# Fitting a minibinder to a methionine-rich surface

How does a small protein cover an oily patch while also accommodating the charges beside it? That was the problem posed by this target, a DUF6471 domain-containing protein from Cellvibrionaceae. Its site combined flexible methionines and aromatic rings with a loop offering backbone hydrogen bonds and an N-terminal stretch bearing both positive and negative charges.

Target sequence: MSERYKDPVMQEVIRRTIRAAMVEENIGYRELSDRLAKAGVQQKESTLRTKISTGIMTSSLFLHLLHATKVRTLDMAALMMKYQNLSDEIMDD

Starting 91-residue minibinder: SEAIERIRSLFDRVRDGDDPEAERELGAALVDLALEGDDSISEDDMDELYRQAEALFLDWMKNPARAAAGSEVLDEIFFFMLHRNFQNDDQ

Modelled complex:
């Protein structure tokens, strides 16, 4: 409903943040889905693949994903730098 | 609306430089707008504010004095941008 202000650079920042967390924790989407379900967050594996690959999700899901991948801190300065670097690049979908 | 005109004026003052009070007011206004919304501001106007926030953010990130100082205003601008890019739960 309120998706008109999508910024592809920010979507990529969100995507890379979750993907990096999954790599560090060495888990795939099935295990991620299972962890979310144990926390009461129902997200099918296929739905997670889409949301994470596009970077389009709710803030609630984003926080649950950080928790499920054992990210305990979020470095805003690092996110800002990531945004700046990606904004300087030409990004194709 | 008075809200959008106030925020537009704050962006102008901040871009003109050397106005720390406008900077603090802009950051606070953007955080309040992200958290509470404002029914008087259309989605088209919100997209305008987003583009202004992004332009200012990128300009400040290229300025070593701003980026190194750990500006609270820079954090608030980025928070506004980040918050706008999450889906809503029909608020």
């Amino acid at each position: 409903m309120s998706e008109r202000y999508k910024d592809p650079v920010m979507q990529e920042v969100i995507r890379r943040t979750i993907r990096a967390a999954m790599v560090e924790e060495n888990i795939g989407y099935r295990e991620l889905s299972d962890r979310l379900a144990k926390a009461g967050v129902q997200q099918k594996e296929s739905t997670l693949r889409t949301k994470i690959s596009t970077g389009i999700m709710t803030s609630s899901l984003f926080l649950h994903l950080l928790h499920a991948t054992k990210v305990r801190t979020l470095d805003m300065a690092a996110l800002m730098m990531k945004y700046q670097n990606l904004s300087d690049e030409i990004m194709d979908d | 609306s008075e809200a959008i005109e106030r925020i537009r004026s704050l962006f102008d003052r901040v871009r003109d430089g050397d106005d720390p009070e406008a900077e603090r007011e802009l950051g606070a206004a953007l955080v309040d707008l992200a958290l509470e919304g404002d029914d008087s501001i259309s989605e088209d106007d919100m997209d305008e504010l987003y583009r202004q926030a992004e332009a200012l953010f990128l300009d400040w990130m290229k300025n070593p004095a701003r980026a190194a100082a750990g500006s609270e205003v820079l954090d608030e601008i980025f928070f506004f941008m980040l918050h706008r890019n999450f889906q809503n739960d029909d608020q």

The binder met the site with its third and fourth helices, and each variant was built on the best design so far. All structures and changes in binding were computed predictions, with no measurement to confirm them.

## 1. E43Q and F86W

Predicted engagement of the target waned sharply with E43Q and F86W, so the starting design stayed. Binder F86, on helix 4, had nestled among target I14, M57, T58, S59 and F62, while E43 on helix 3 only grazed target R4. The variant could not be placed reliably. Tryptophan may have been too bulky, although its effect was not isolated.

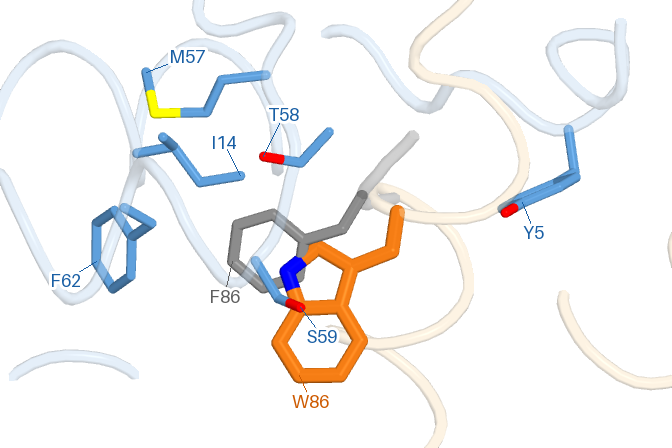
F86W overlaid on the earlier pose, with the old side chain gray, the new one orange and target residues, including I14, M57 and F62, blue. Dashes in these pictures mark polar contacts in a single prediction; a bond that most other predictions lack is treated as absent in the text.

## 2. E54R and D75Q

The likely effect of E54R and D75Q was stronger predicted binding, and both were carried forward. On helix 3, E54 had held a negative charge near target D7. Arginine removed that pairing and still leaned on target Y83, though the hydrogen bond to it disappeared. On helix 4, position 75 stayed against target M80, now without a charge. Either relieving repulsion or giving methionine a neutral neighbor could have helped.

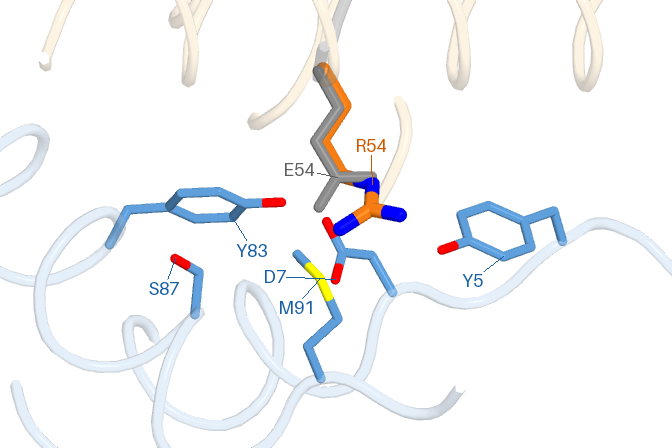
E54R with target Y5, D7 and Y83.

## 3. R84N, F86L and Q87D

Next to the best design so far, the R84N, F86L and Q87D variant was predicted to bind worse and was dropped. Leucine lost the ring's contact with target M57. Binder D87 gained a salt bridge to target K6 but stopped packing against target I56 and M57, and binder N84 retained only a backbone hydrogen bond to target R4. Better charge pairing apparently could not repay the lost packing.

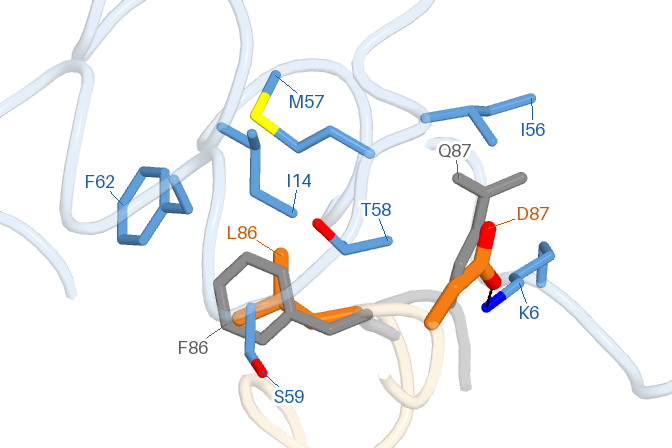
F86L and Q87D with target K6, I56, M57 and S59.

## 4. Q75V, M81I and N88Y

Modelled engagement fell steeply with Q75V, M81I and N88Y, and none was kept. Along helix 4, valine still met target M80, and isoleucine still met target M10 and Y83. Tyrosine rested against target R4, where asparagine had made a hydrogen bond. These modest differences did not readily explain so large a loss.

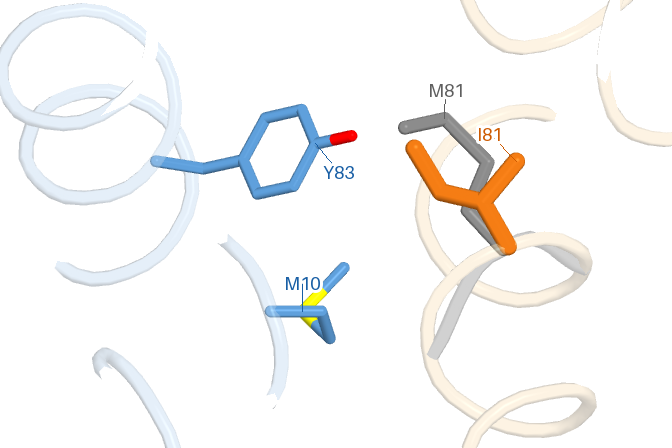
Binder M81I with target M10 and Y83.

## 5. D47W, Q75V and F86M

The expected effect of D47W, Q75V and F86M was weaker binding, so they were set aside. Tryptophan on helix 3 gave up aspartate's hydrogen bond to the backbone of target Y5, while valine stayed against target M80. Methionine, like leucine before it, missed target M57, suggesting that shape mattered at binder position 86 as well as oiliness.

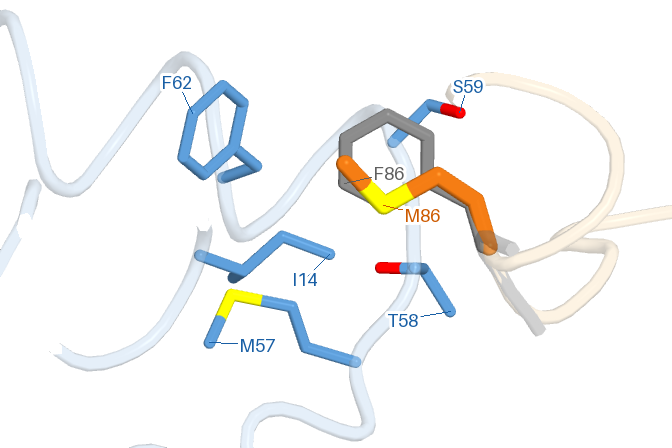
F86M with target I14, M57 and F62.

## 6. D47M and L82D

The D47M and L82D variant was predicted to bind far worse than the best design so far and was discarded. No dependable bound arrangement emerged. Binder L82 had lain against target M10 and I14, where a carboxylate would probably shed water without finding a compensating partner. Methionine was also ill suited to replace binder D47's hydrogen bond to target Y5.

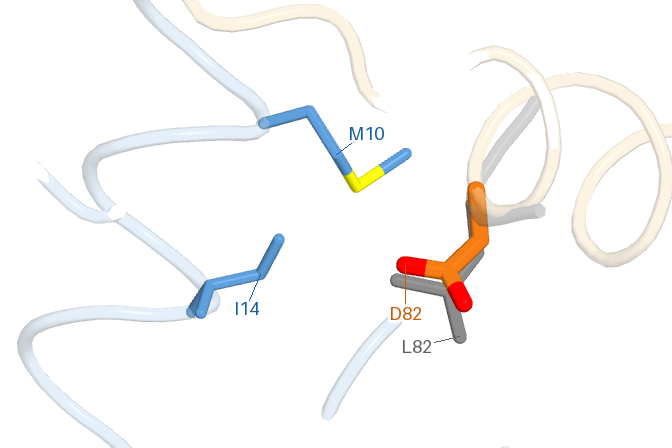
L82D overlaid on the earlier pose, with target M10 and I14.

## 7. D45E and D89A

Predicted engagement persisted essentially unchanged with D45E and D89A, and the pair was not adopted. Binder position 45 made no lasting target contact in either form. Near the end of helix 4, alanine met target I56 and M57, whereas aspartate had met target T58. Losses elsewhere, including binder L82's contact with target I14, may have offset any benefit.

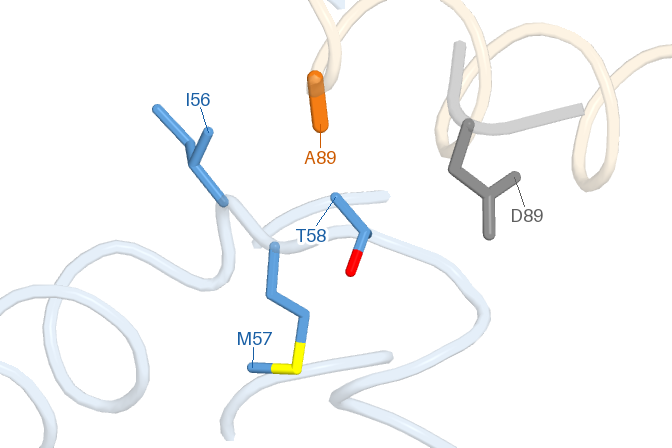
D89A with target I56, M57 and T58, the old binder overlaid on the new pose.

## 8. Y50W, F78D and R84Q

The computed effect of Y50W, F78D and R84Q was much weaker binding, and they went no further. Binder F78 had sat amid target M10, M76, L79, M80 and Y83, so putting a charge there was the most plausible cause. Tryptophan also removed the hydroxyl with which binder Y50 could bond to target D7. With three replacements and no trustworthy model of the complex, the blame remained uncertain.

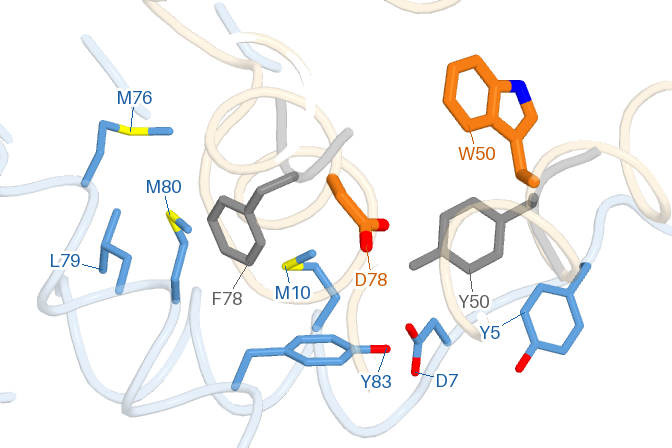
F78D and Y50W overlaid on the earlier pose, with target D7, M10, M76, M80 and Y83.

## 9. L74A, N85H and D89A

The L74A, N85H and D89A variant was predicted to bind better and became the best design so far, with E54R and D75Q still in place. Histidine kept asparagine's contact with target M10, reached target Q11, and hydrogen-bonded to the target backbone at G55 instead of D7. Binder A89 again met target I56 and M57, while binder A74 largely withdrew from target M80.

D89A had brought no net gain in variant 7, which made histidine's reach to the target loop an appealing explanation. Its contribution was not separated from the others, however.

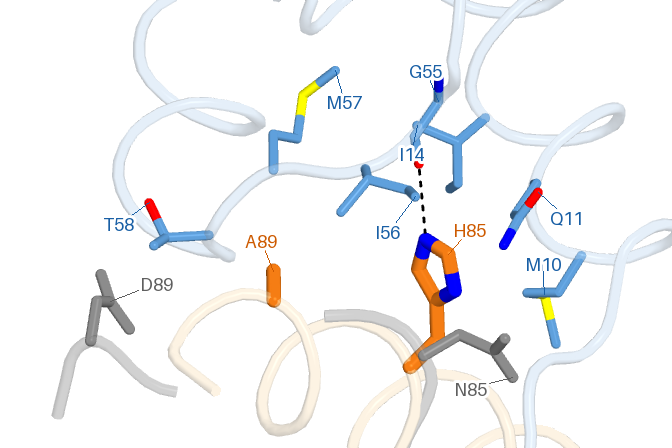
N85H and D89A with target M10, Q11, G55, I56 and M57.

## 10. R54E, H85N and N88F

Computed engagement waned greatly with R54E, H85N and N88F, so none was retained. Binder R54 had by now formed a salt bridge with target D7, and glutamate put like charges together again. Asparagine lost histidine's links to target Q11 and G55, while phenylalanine traded a hydrogen bond to target R4 for contact with target Y5 and K6. The result supported the earlier choices at binder positions 54 and 85 without isolating either.

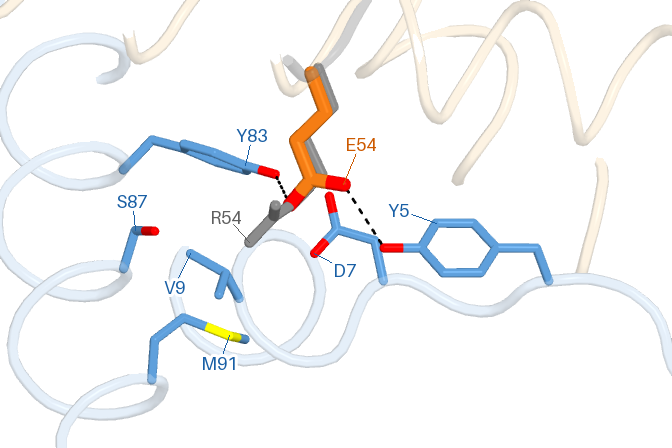
R54E with target Y5, D7 and Y83.

## 11. M61T and K62V

M61T and K62V were expected to weaken binding and were left behind. Late in helix 3, M61 had stretched across target M80, M81 and Q84, but the shorter threonine reached only the glutamine. Binder position 62 merely brushed target Q84 before and after, so lost packing between methionines seemed the likelier cause.

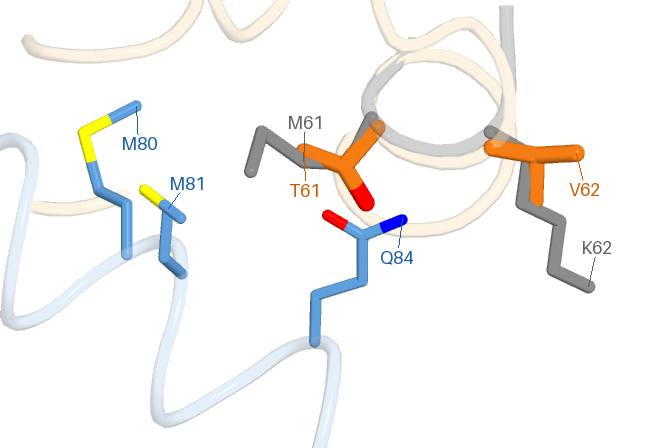
M61T and K62V with target M80, M81 and Q84.

## 12. R51E and F57Y

Compared with the best design so far, the R51E and F57Y variant bound worse in the prediction and was dropped. Glutamate lost arginine's contact with target Y5. Tyrosine preserved the ring's packing on target M80 and Y83 and added a hydrogen bond to the M80 backbone, yet binder M61 came away from target M80 and M81. The added hydroxyl may have disturbed its neighbors.

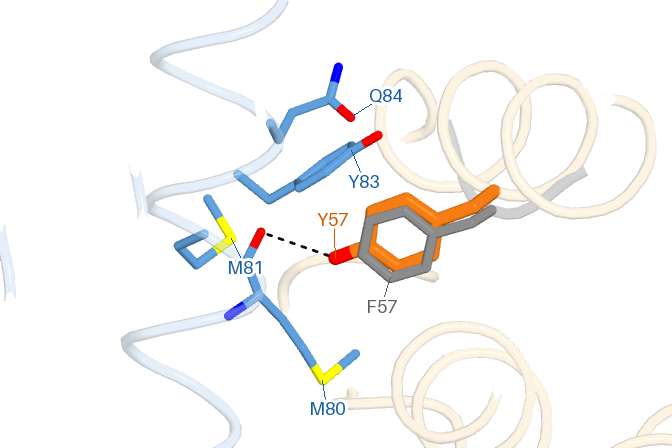
F57Y with target M80, M81, Y83 and Q84.

## 13. D47Y, F78M and M81V

Predicted engagement dropped sharply with D47Y, F78M and M81V, and the variant was discarded. Its placement on the target was uncertain. Binder F78 and M81 had jointly covered target M10 and Y83, and a flexible methionine and a short valine may have filled that space poorly despite being nonpolar. Replacing binder D47, which had bonded to target Y5, could also have contributed.

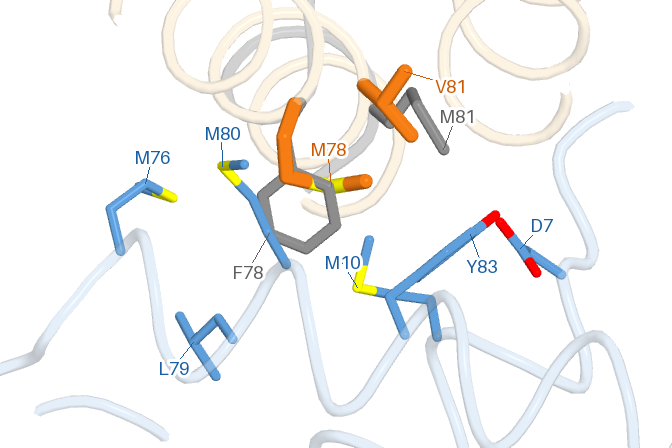
Binder F78M and M81V overlaid on the earlier pose, with target M10, L79, M80 and Y83.

## 14. Q75F, F86S and Q91V

The modelled effect of Q75F, F86S and Q91V was much weaker binding, and none was adopted. Serine still touched target T58 and S59 but abandoned target I14, M57 and F62, probably leaving a hydrophobic hollow unfilled. Binder F75 met the same target methionines as glutamine had, while valine at the binder's tail lost contact with target R4.

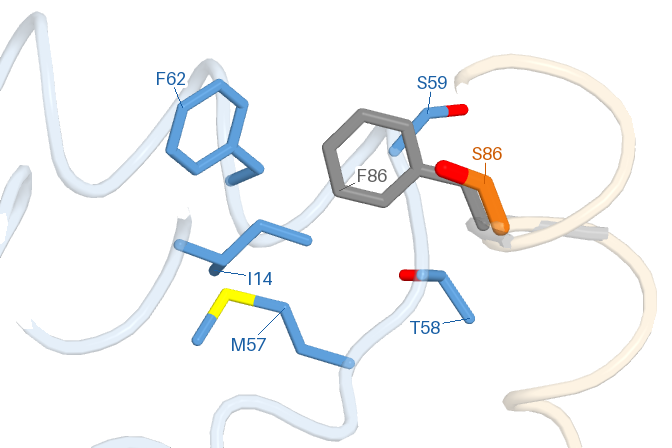
F86S with target I14, M57, T58, S59 and F62.

## 15. F57P and H85L

Beside the best design so far, the F57P and H85L variant was predicted to bind far worse and was rejected. No convincing complex emerged. Proline removed a ring from target M80 and Y83 and, lacking a backbone amide hydrogen, may have distorted helix 3. Leucine's side chain could not reproduce histidine's hydrogen bond to target G55.

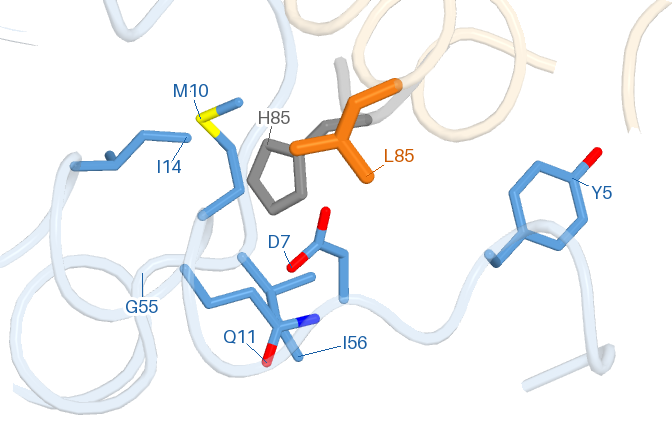
H85L overlaid on the earlier pose, with target M10, Q11 and G55.

## 16. F57V and Q75I

Modelled engagement waned with F57V and Q75I, so neither was kept. Valine reached target M80 but not Y83, and isoleucine only skimmed target M76, A77 and M80. Binder D44 and D47 gained salt bridges to target R4, while binder R54 lost its bridge to target D7. New charge pairs again seemed unable to make up for thinner packing.

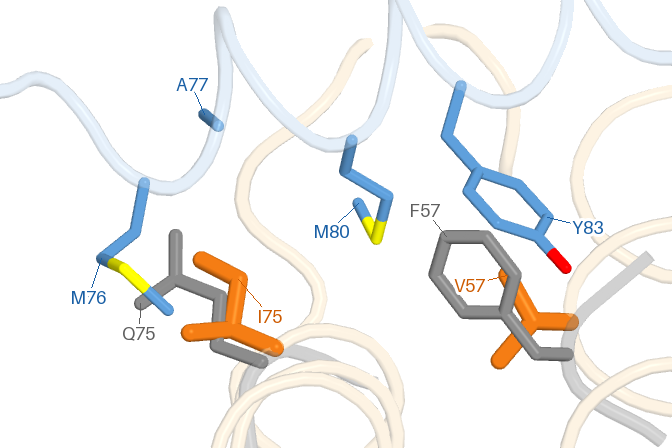
Q75I and F57V with target M76, A77, M80 and Y83.

## 17. K62Y, A68L and A89M

The predicted effect of K62Y, A68L and A89M was weaker binding, and they were set aside. Tyrosine gained packing against target Q84 and D88 and a hydrogen bond to the latter, but leucine in the binder's loop found no steady partner. Methionine touched target I56 without M57, and binder H85 lost its bond to target G55. Extra bulk at binder position 89 may have shifted the fit against the target loop.

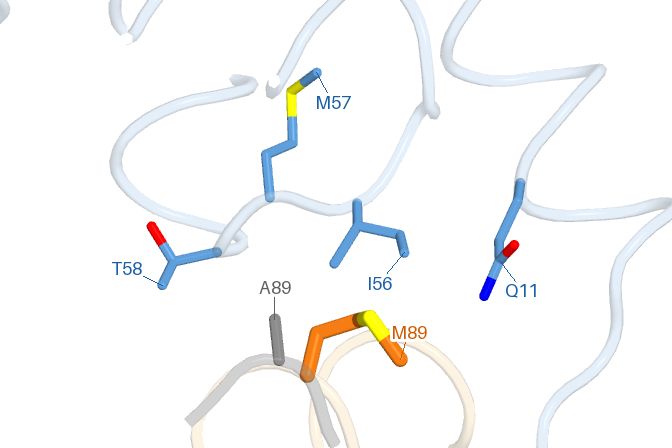
A89M with target Q11, I56, M57 and T58.

## 18. N88W and Q91W

The N88W and Q91W variant was computed to bind worse than the best design so far and was not kept. Binder W88 spread across target R4, K6 and I56 but gave up asparagine's hydrogen bond to R4, and binder W91 made no steady contact. All the aromatics tried at binder position 88 lost that bond, hinting at its value, though none was tested alone.

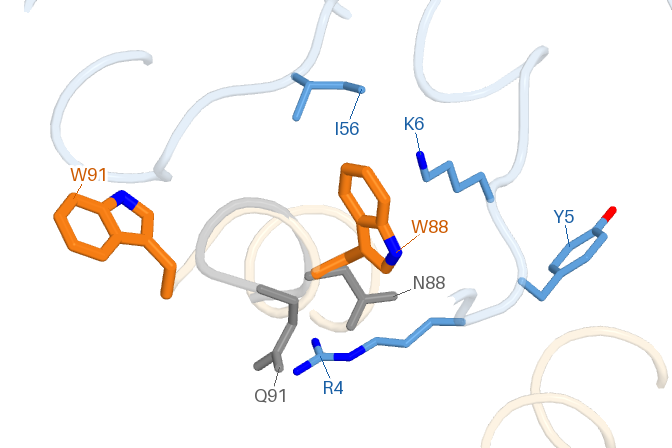
N88W and Q91W with target R4, Y5, K6 and I56.

## The resulting design

Variant 9 was the best overall, carrying E54R, L74A, D75Q, N85H and D89A. It was predicted to bind far better than the starting design, and its interface was modelled with confidence.

Final sequence: SEAIERIRSLFDRVRDGDDPEAERELGAALVDLALEGDDSISEDDMDELYRQARALFLDWMKNPARAAAGSEVAQEIFFFMLHRHFQNADQ

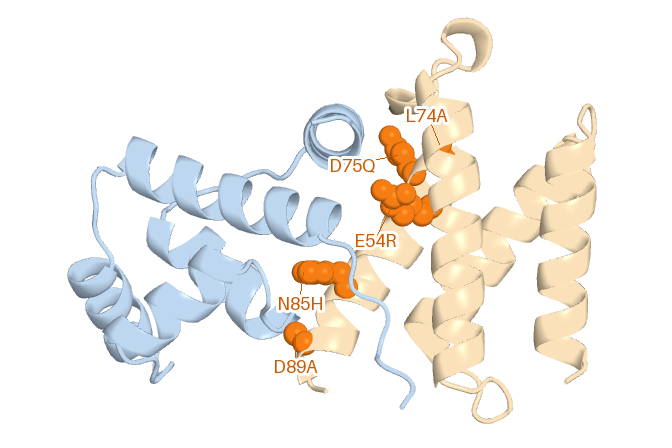
The whole final complex, with the target pale blue, the binder pale orange and side chains that differ from the start as orange spheres.

## What this target wants from a binder

The predictions favored a closely fitted hydrophobic center: binder F78 against target M10, M76, L79, M80 and Y83, and binder F86 against target I14, M57 and F62. Binder F57 and M61 extended the coverage around target M80, while binder M81 and L82 covered target M10.

Around that center, they favored specific polar partners: binder R54 opposite target D7, binder H85 and D47 bonding to the target backbone at G55 and Y5, and binder N88 bonding to target R4. Neutral Q75 and small A89 on the binder suited the neighboring target methionines.

Because replacements came in groups, these preferences remained inferences. The predictions argued against acids at binder positions 54, 78 and 82, proline within helix 3, aromatics at 88, shortening M61, and exchanging the phenylalanines at 57, 78 and 86, even for other oily side chains.